# Minibinder variants against a chagasin domain protein

The target was the proteinase inhibitor I42 chagasin domain-containing protein.

Target sequence: MDGERAVDLAAISTEFVKVTVVAKAGGQQVQLAIPPQFAFLLTDTSPVEDDWLVGEWLAPHGRILIGPNGGVTTLEAGEYRLWIKFLGGSETPVYRTGTITVY

Starting binder: NNPNNPNVLMGVFIKDPKIKKALEKVMEKFMEENEEEFEKLEELSEKEAEKKMQKFADELEKKLEKAVKELAGDGGEPPFMVMLVSPPQLSQ

Structure prediction before any mutation:
Amino acid sequence: MDGERAVDLAAISTEFVKVTVVAKAGGQQVQLAIPPQFAFLLTDTSPVEDDWLVGEWLAPHGRILIGPNGGVTTLEAGEYRLWIKFLGGSETPVYRTGTITVY
Amino acid sequence: NNPNNPNVLMGVFIKDPKIKKALEKVMEKFMEENEEEFEKLEELSEKEAEKKMQKFADELEKKLEKAVKELAGDGGEPPFMVMLVSPPQLSQ
Repeated sequence: MDGERAVDLAAISTEFVKVTVVAKAGGQQVQLAIPPQFAFLLTDTSPVEDDWLVGEWLAPHGRILIGPNGGVTTLEAGEYRLWIKFLGGSETPVYRTGTITVY
Repeated sequence: NNPNNPNVLMGVFIKDPKIKKALEKVMEKFMEENEEEFEKLEELSEKEAEKKMQKFADELEKKLEKAVKELAGDGGEPPFMVMLVSPPQLSQ
């Protein structure tokens, strides 16, 4: 069973990494005000404070620009676990969304 | 192999800790029942996948509302939020 989706990003490319976010409360879509944060980790450990990078909303997507020449950060080649954090409430949910391979 | 190989992630945010574990069980059962459907989301366009994610969020919200009514006994309905998050994708 191949439920894992591989995302391949060339190290020299500058591209948005994004996730679709659907949030509902009381039967209505909720728009989160604070931008999501992302962490790219080469190991299976959980992110620490300095790992988090600030992304942006472009509804229905949370996204972050990665790569040289304008990205929030540049990633060397490797296989990264992508984490996302949502802020603004009393709870701060953190999810491991999948894997990105930088080549 | 990757132990966290999720296709769609779900969270439920609940103010009342007394019912939190019970609602988390409802969410876990919902995920198990729909696992195959979640895996098929990657075969859809982004727009079609988003539409299906919204449908799943509505269905889960209804199941959680029913469970809250059964657990509260008084018909109280504490606020909660359902959140679904897709795996990563690239875009320009």

All structures and binding outcomes were computed, and none was measured.

## Phe13Lys + Ser86Ala

The binder's Phe13, in strand 1, lay against target Glu91 and Pro93, and its loop residue Ser86 hydrogen-bonded to target Thr20. The Phe13Lys + Ser86Ala mutations severely compromised predicted affinity. Lys13 only grazed target Ser90, and Ala86 kept just the backbone pairing. Losing the ring, the hydroxyl or both probably explained the drop.

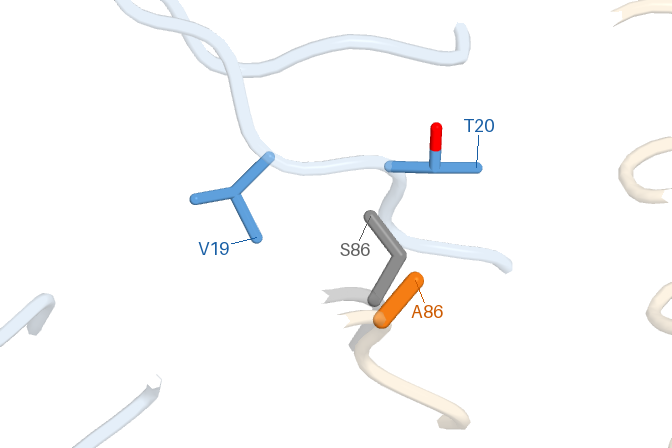
Ser86Ala beside target Val19 and Thr20, with the old side chain gray, the new one orange and target residues blue. Throughout, dashed lines are the polar contacts of just the one model drawn; the text goes by what most predictions agree on, which may be fewer bonds.

## Leu9Ala + Val85Ala

Binder loop residue Leu9 touched target Tyr95 and Thr97, while Val85 in strand 2 met target Val19, Phe86 and Tyr95. With both cut to alanine, binding was predicted to suffer. Ala9 retained only target Tyr95 and Ala85 only target Phe86, suggesting poorer coverage of a hydrophobic surface.

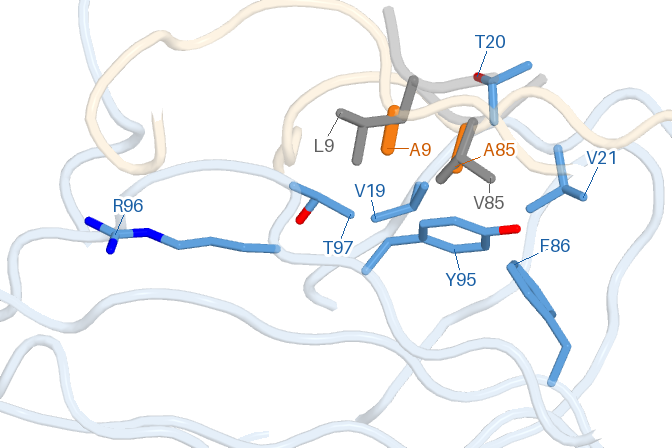
Leu9Ala + Val85Ala near target Val19, Phe86, Tyr95 and Thr97.

## Glu46Asp + Phe80Tyr + Leu90Phe

Binder Glu46 (helix 2) formed a salt bridge with target Lys18, Phe80 (loop) grazed target Lys24 and Ala25, and Leu90 (strand 3) touched target Val7 and Val17. What these mutations did was sharply reduce modelled binding. The bridge survived and Phe90 added target Asp8 and Leu9, so the contacts did not explain the loss.

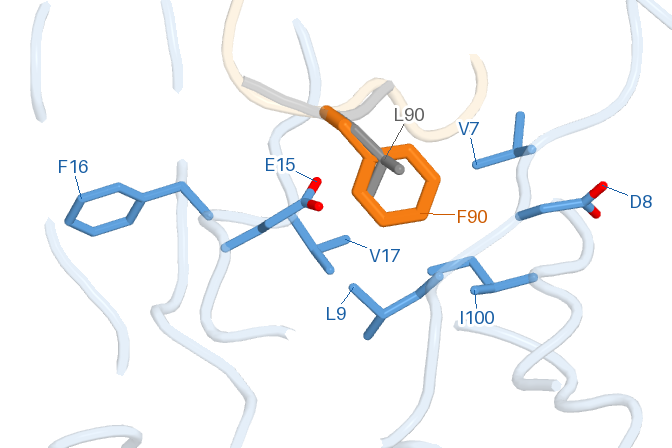
Leu90Phe near target Val7, Asp8, Leu9 and Val17.

## Glu61Asp

Binder Glu61, in helix 2, hydrogen-bonded to the backbone of target Gly26 and Gly27. Between Glu61Asp and the incumbent, the predicted advantage went to the variant, which was carried forward. Asp61 kept both bonds and settled against target Lys24 and Gly26, while binder Glu50 gained hydrogen bonds to target Thr20 and His61. The shorter acid may have seated the helix better.

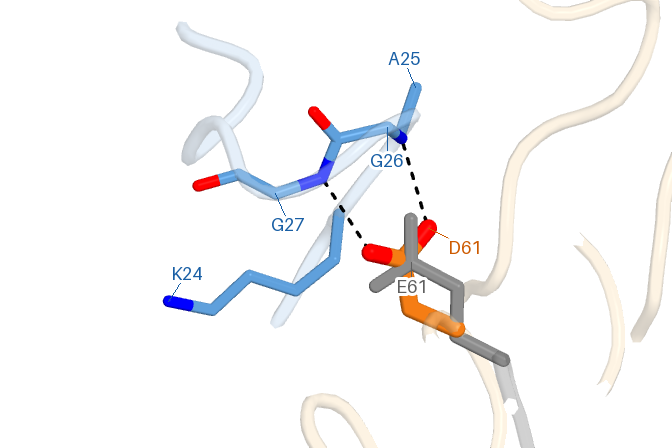
Glu61Asp beside target Lys24, Gly26 and Gly27.

## Ile14Ala + Met83Ile

Binder loop residue Ile14 brushed target Glu91, and Met83 in strand 2 rested on target Phe86. The binder bearing Ile14Ala + Met83Ile was predicted to stick about as well as the incumbent, which stayed. Ile83 kept target Phe86 and added Ala23, suggesting that either hydrophobic side chain served.

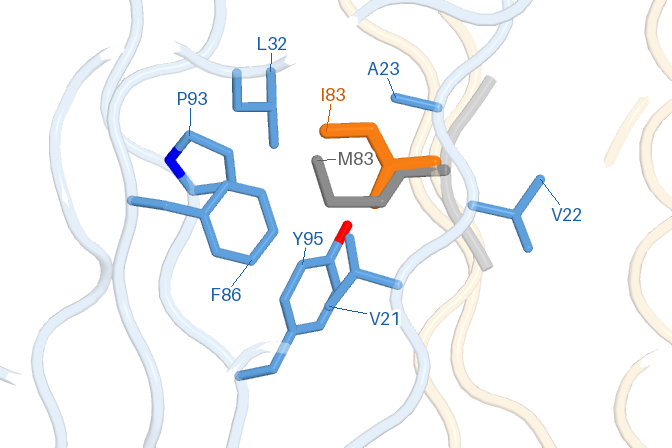
Met83Ile near target Ala23 and Phe86.

## Gln54Leu + Val85Ser

Binder Gln54, in helix 2, skimmed target Val22 and Lys24, while Val85 touched target Val19, Phe86 and Tyr95. With Gln54Leu + Val85Ser, the modelled binder bound much as before, and the pair was not kept. The pose shifted, Leu54 met target Val22, and Ser85 hydrogen-bonded to the backbone of target Thr20. These gains may have offset the lost valine contacts.

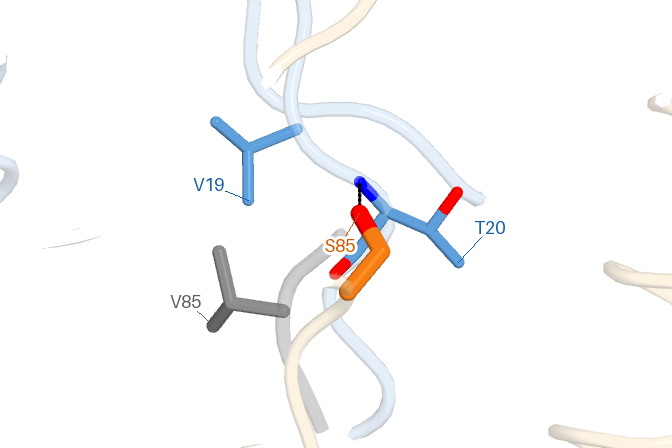
Val85Ser near target Val19 and Thr20, with the old binder overlaid on the new pose.

## Leu44Val + Asp58Phe + Leu90Glu

Binder loop residue Leu44 had no lasting contact, Asp58 in helix 2 paired with target Lys24, and Leu90 touched target Val7 and Val17. The mutations compromised predicted affinity. Val44 and Glu90 gained hydrogen bonds to target Arg5 and Asp8, respectively, but losing the salt bridge to target Lys24 and the packing against Val17 probably cost more.

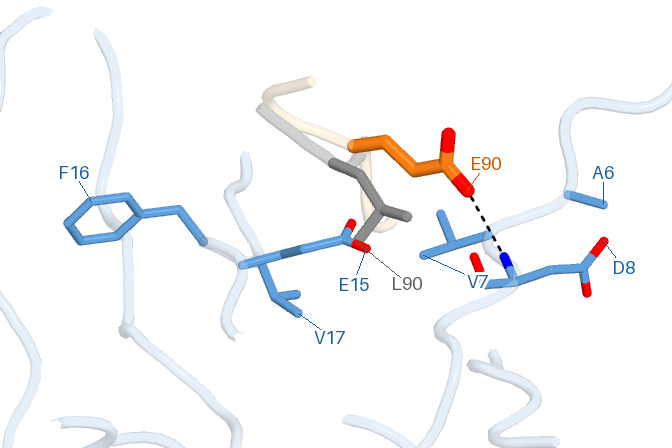
Leu90Glu near target Val7, Asp8 and Val17.

## Ala49Leu + Leu84Phe

Binder Ala49, in helix 2, lacked a stable contact, and Leu84 in strand 2 paired backbones with target Val22. With Ala49Leu + Leu84Phe, binding was expected to improve, and this variant became the incumbent. Leu49 just reached target Arg5 and Phe84 kept the pairing, which left the gain largely unexplained.

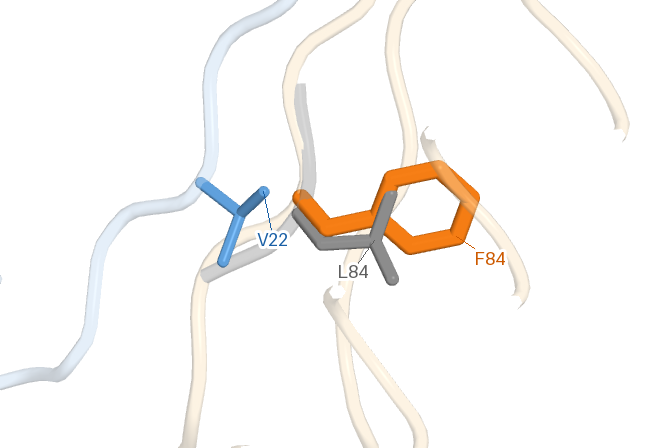
Leu84Phe beside target Val22.

## Met83Ile + Phe84Leu

Binder Met83 touched target Phe86, and Phe84 paired with target Val22. The effect of Met83Ile + Phe84Leu was to reduce computed binding. The pairing held, but Ile83 made only glancing contacts and binder Asp61 stopped packing against target Lys24. Looser packing may have been responsible.

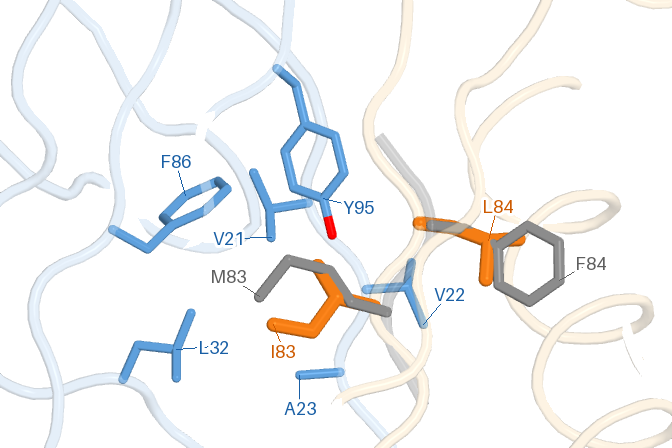
Met83Ile + Phe84Leu near target Val22 and Phe86.

## Glu77Pro + Val82Phe + Phe84Leu

Binder loop residue Glu77 had no persistent contact, while Val82 and Phe84 in strand 2 paired backbones with target Lys24 and Val22. Against the incumbent, this variant held the predicted advantage and replaced it. Pro77 stayed clear and both pairings remained. Phe82 now lay against target Lys24, which also gained a salt bridge to binder Asp61. A ring along the lysine's aliphatic stem plausibly helped, though no mutation was tested alone.

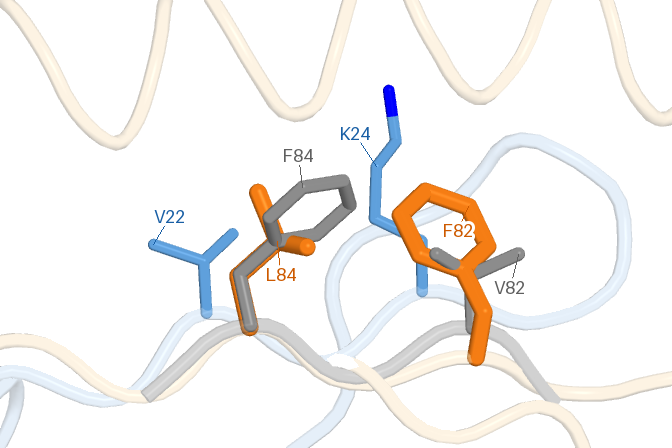
Val82Phe + Phe84Leu beside target Val22 and Lys24.

## Met10Gln + Gly11Tyr

Binder Met10 and Gly11, in strand 1, both brushed target Tyr95. Carrying Met10Gln + Gly11Tyr, the modelled binder bound less readily. Gln10 made a backbone hydrogen bond to target Tyr95 and Tyr11 covered target Glu91, Pro93 and Tyr95, but binder Val85 lost that tyrosine. The added bulk may have disturbed neighboring packing.

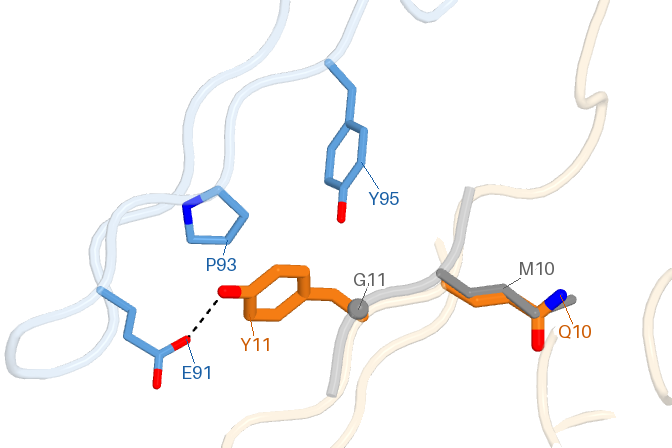
Met10Gln + Gly11Tyr near target Glu91, Pro93 and Tyr95.

## Leu9Pro + Met83Ile

Binder Leu9 touched target Tyr95 and Thr97, and Met83 by now reached target Val21, Ala23, Phe86 and Tyr95. The Leu9Pro + Met83Ile mutations boosted predicted affinity and were kept. Pro9 retained only target Tyr95 and Ile83 only target Phe86, while binder Asn5 gained target Arg96. The contacts explained little, though proline may have stiffened the loop.

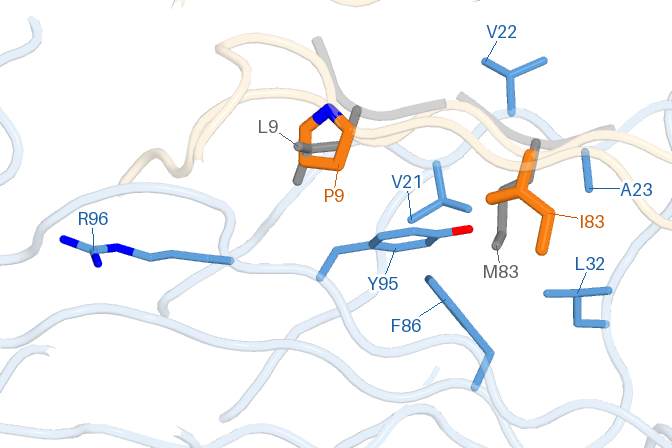
Leu9Pro + Met83Ile near target Phe86, Tyr95 and Arg96.

## Asn5Ala + Ser86Leu + Leu90Ile

Binder loop residue Asn5 touched target Arg96, Ser86 hydrogen-bonded to target Thr20, and Leu90 met target Val7, Leu9 and Val17. With all three mutated, binding was expected to be badly compromised. Ala5 lost its contact, Leu86 lacked the side-chain hydrogen bond, and Ile90 traded target Leu9 for Glu15 and Ile100. As with Ser86Ala, the missing hydroxyl was a plausible but unproven cause.

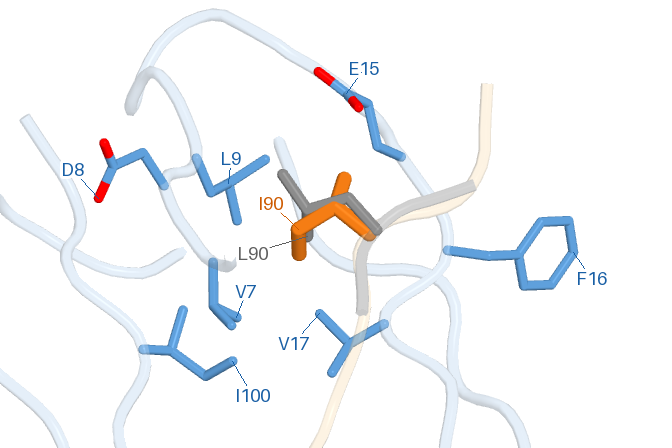
Leu90Ile near target Val7, Glu15, Val17 and Ile100.

## Met10Leu

Binder Met10 lightly touched target Tyr95. What Met10Leu did was reduce predicted binding. Leu10 touched it just as lightly, but binder Asn5 lost target Arg96 and binder Val85 lost target Tyr95, so the branched side chain probably acted indirectly.

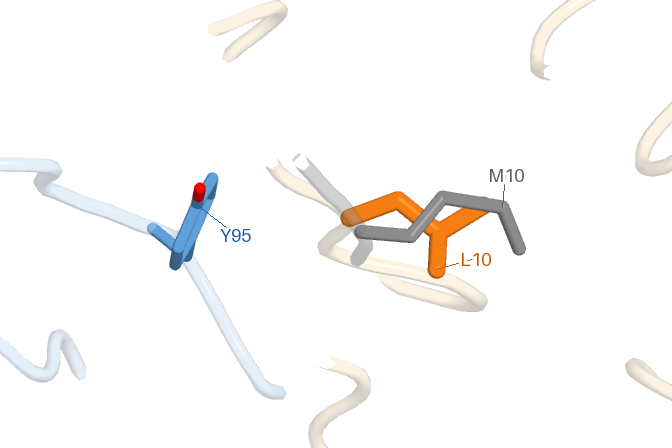
Met10Leu beside target Tyr95.

## Ile83Met + Leu84Ala

Binder Ile83 rested on target Phe86, and Leu84 paired with target Val22. Ile83Met + Leu84Ala versus the incumbent was roughly a predicted tie, so the incumbent stayed. Met83 added target Ala23, Pro93 and Tyr95. Ala84 preserved the backbone pairing, which apparently needed no large side chain.

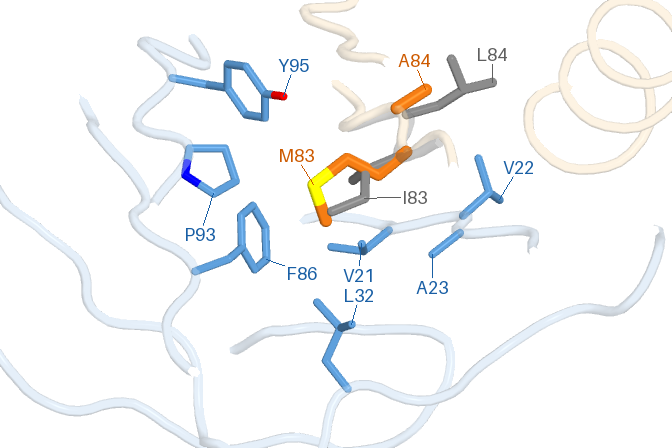
Ile83Met + Leu84Ala near target Val22, Ala23, Phe86 and Tyr95.

## Phe82Trp + Leu90Tyr

Binder Phe82 lay on target Lys24, and Leu90 on target Val7, Leu9 and Val17. The binder bearing Phe82Trp + Leu90Tyr was predicted to stick worse than the incumbent. Trp82 preserved its contacts, but Tyr90 held only target Val7, perhaps being too large or polar for that patch.

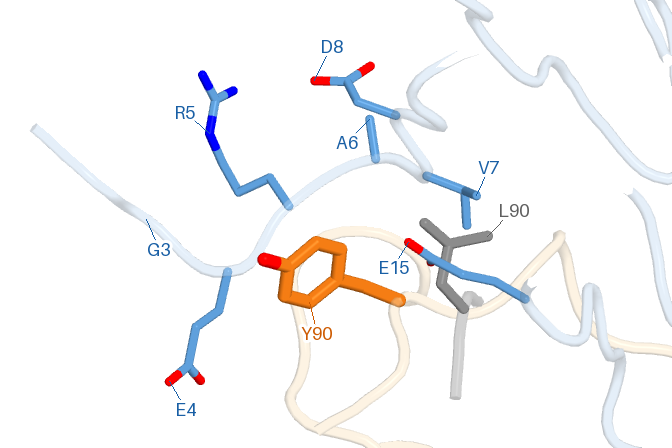
Leu90Tyr near target Val7, Asp8 and Glu15.

## Glu65Ser

Binder Glu65, in helix 2, grazed target Gly27. With Glu65Ser, the modelled binder bound about as before, and the mutation was not kept. Ser65 made no lasting contact, suggesting that this position contributed little.

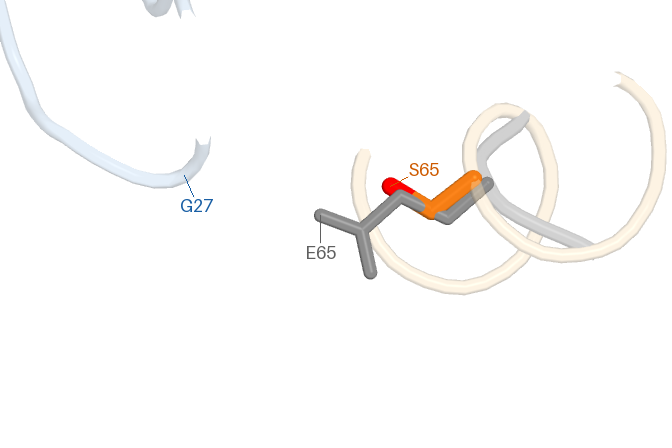
Glu65Ser near target Gly27.

## Leu9Pro + Ala49Leu + Glu61Asp + Glu77Pro + Val82Phe + Met83Ile

The best design carried these mutations. It was predicted to bind far better than the starting binder, through a confidently modelled interface.

Final binder: NNPNNPNVPMGVFIKDPKIKKALEKVMEKFMEENEEEFEKLEELSEKELEKKMQKFADELDKKLEKAVKELAGDGGPPPFMFILVSPPQLSQ

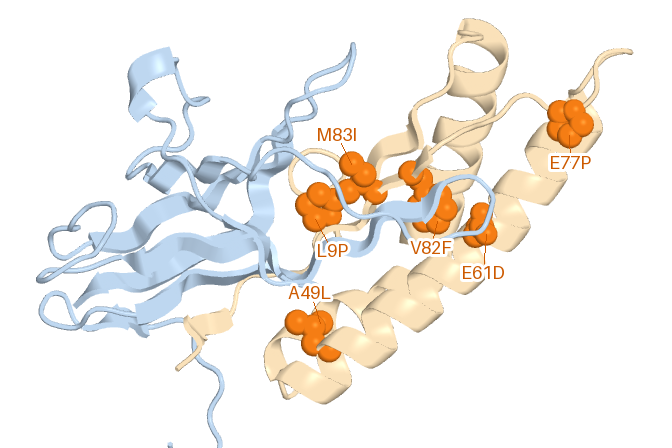
The final complex, with the target pale blue, the binder pale orange and side chains that differ from the start as orange spheres.

The predictions favored backbone pairing of binder positions 82, 84, 86, 89 and 91 with the target strand from Phe16 to Lys24, with helix acids at 46, 58 and 61 facing target Lys18 and Lys24. The short acid Asp61 was the only gain traced to a single mutation. Aromatic Phe82, Leu49 and prolines at 9 and 77 were favored in combinations, and position 83 accepted methionine or isoleucine depending on context.

They also favored keeping the binder's Phe13 ring on target Pro93, its Ser86 hydroxyl on target Thr20 and its aliphatic Leu90 on target Val7 and Val17. Every variant altering these fared worse, although always alongside other mutations. Val85 suited the target's hydrophobic surface, with serine tolerated in a shifted pose. Replacing binder Met10 was disfavored, as were combinations that enlarged Gly11 or removed the Asp58 charge.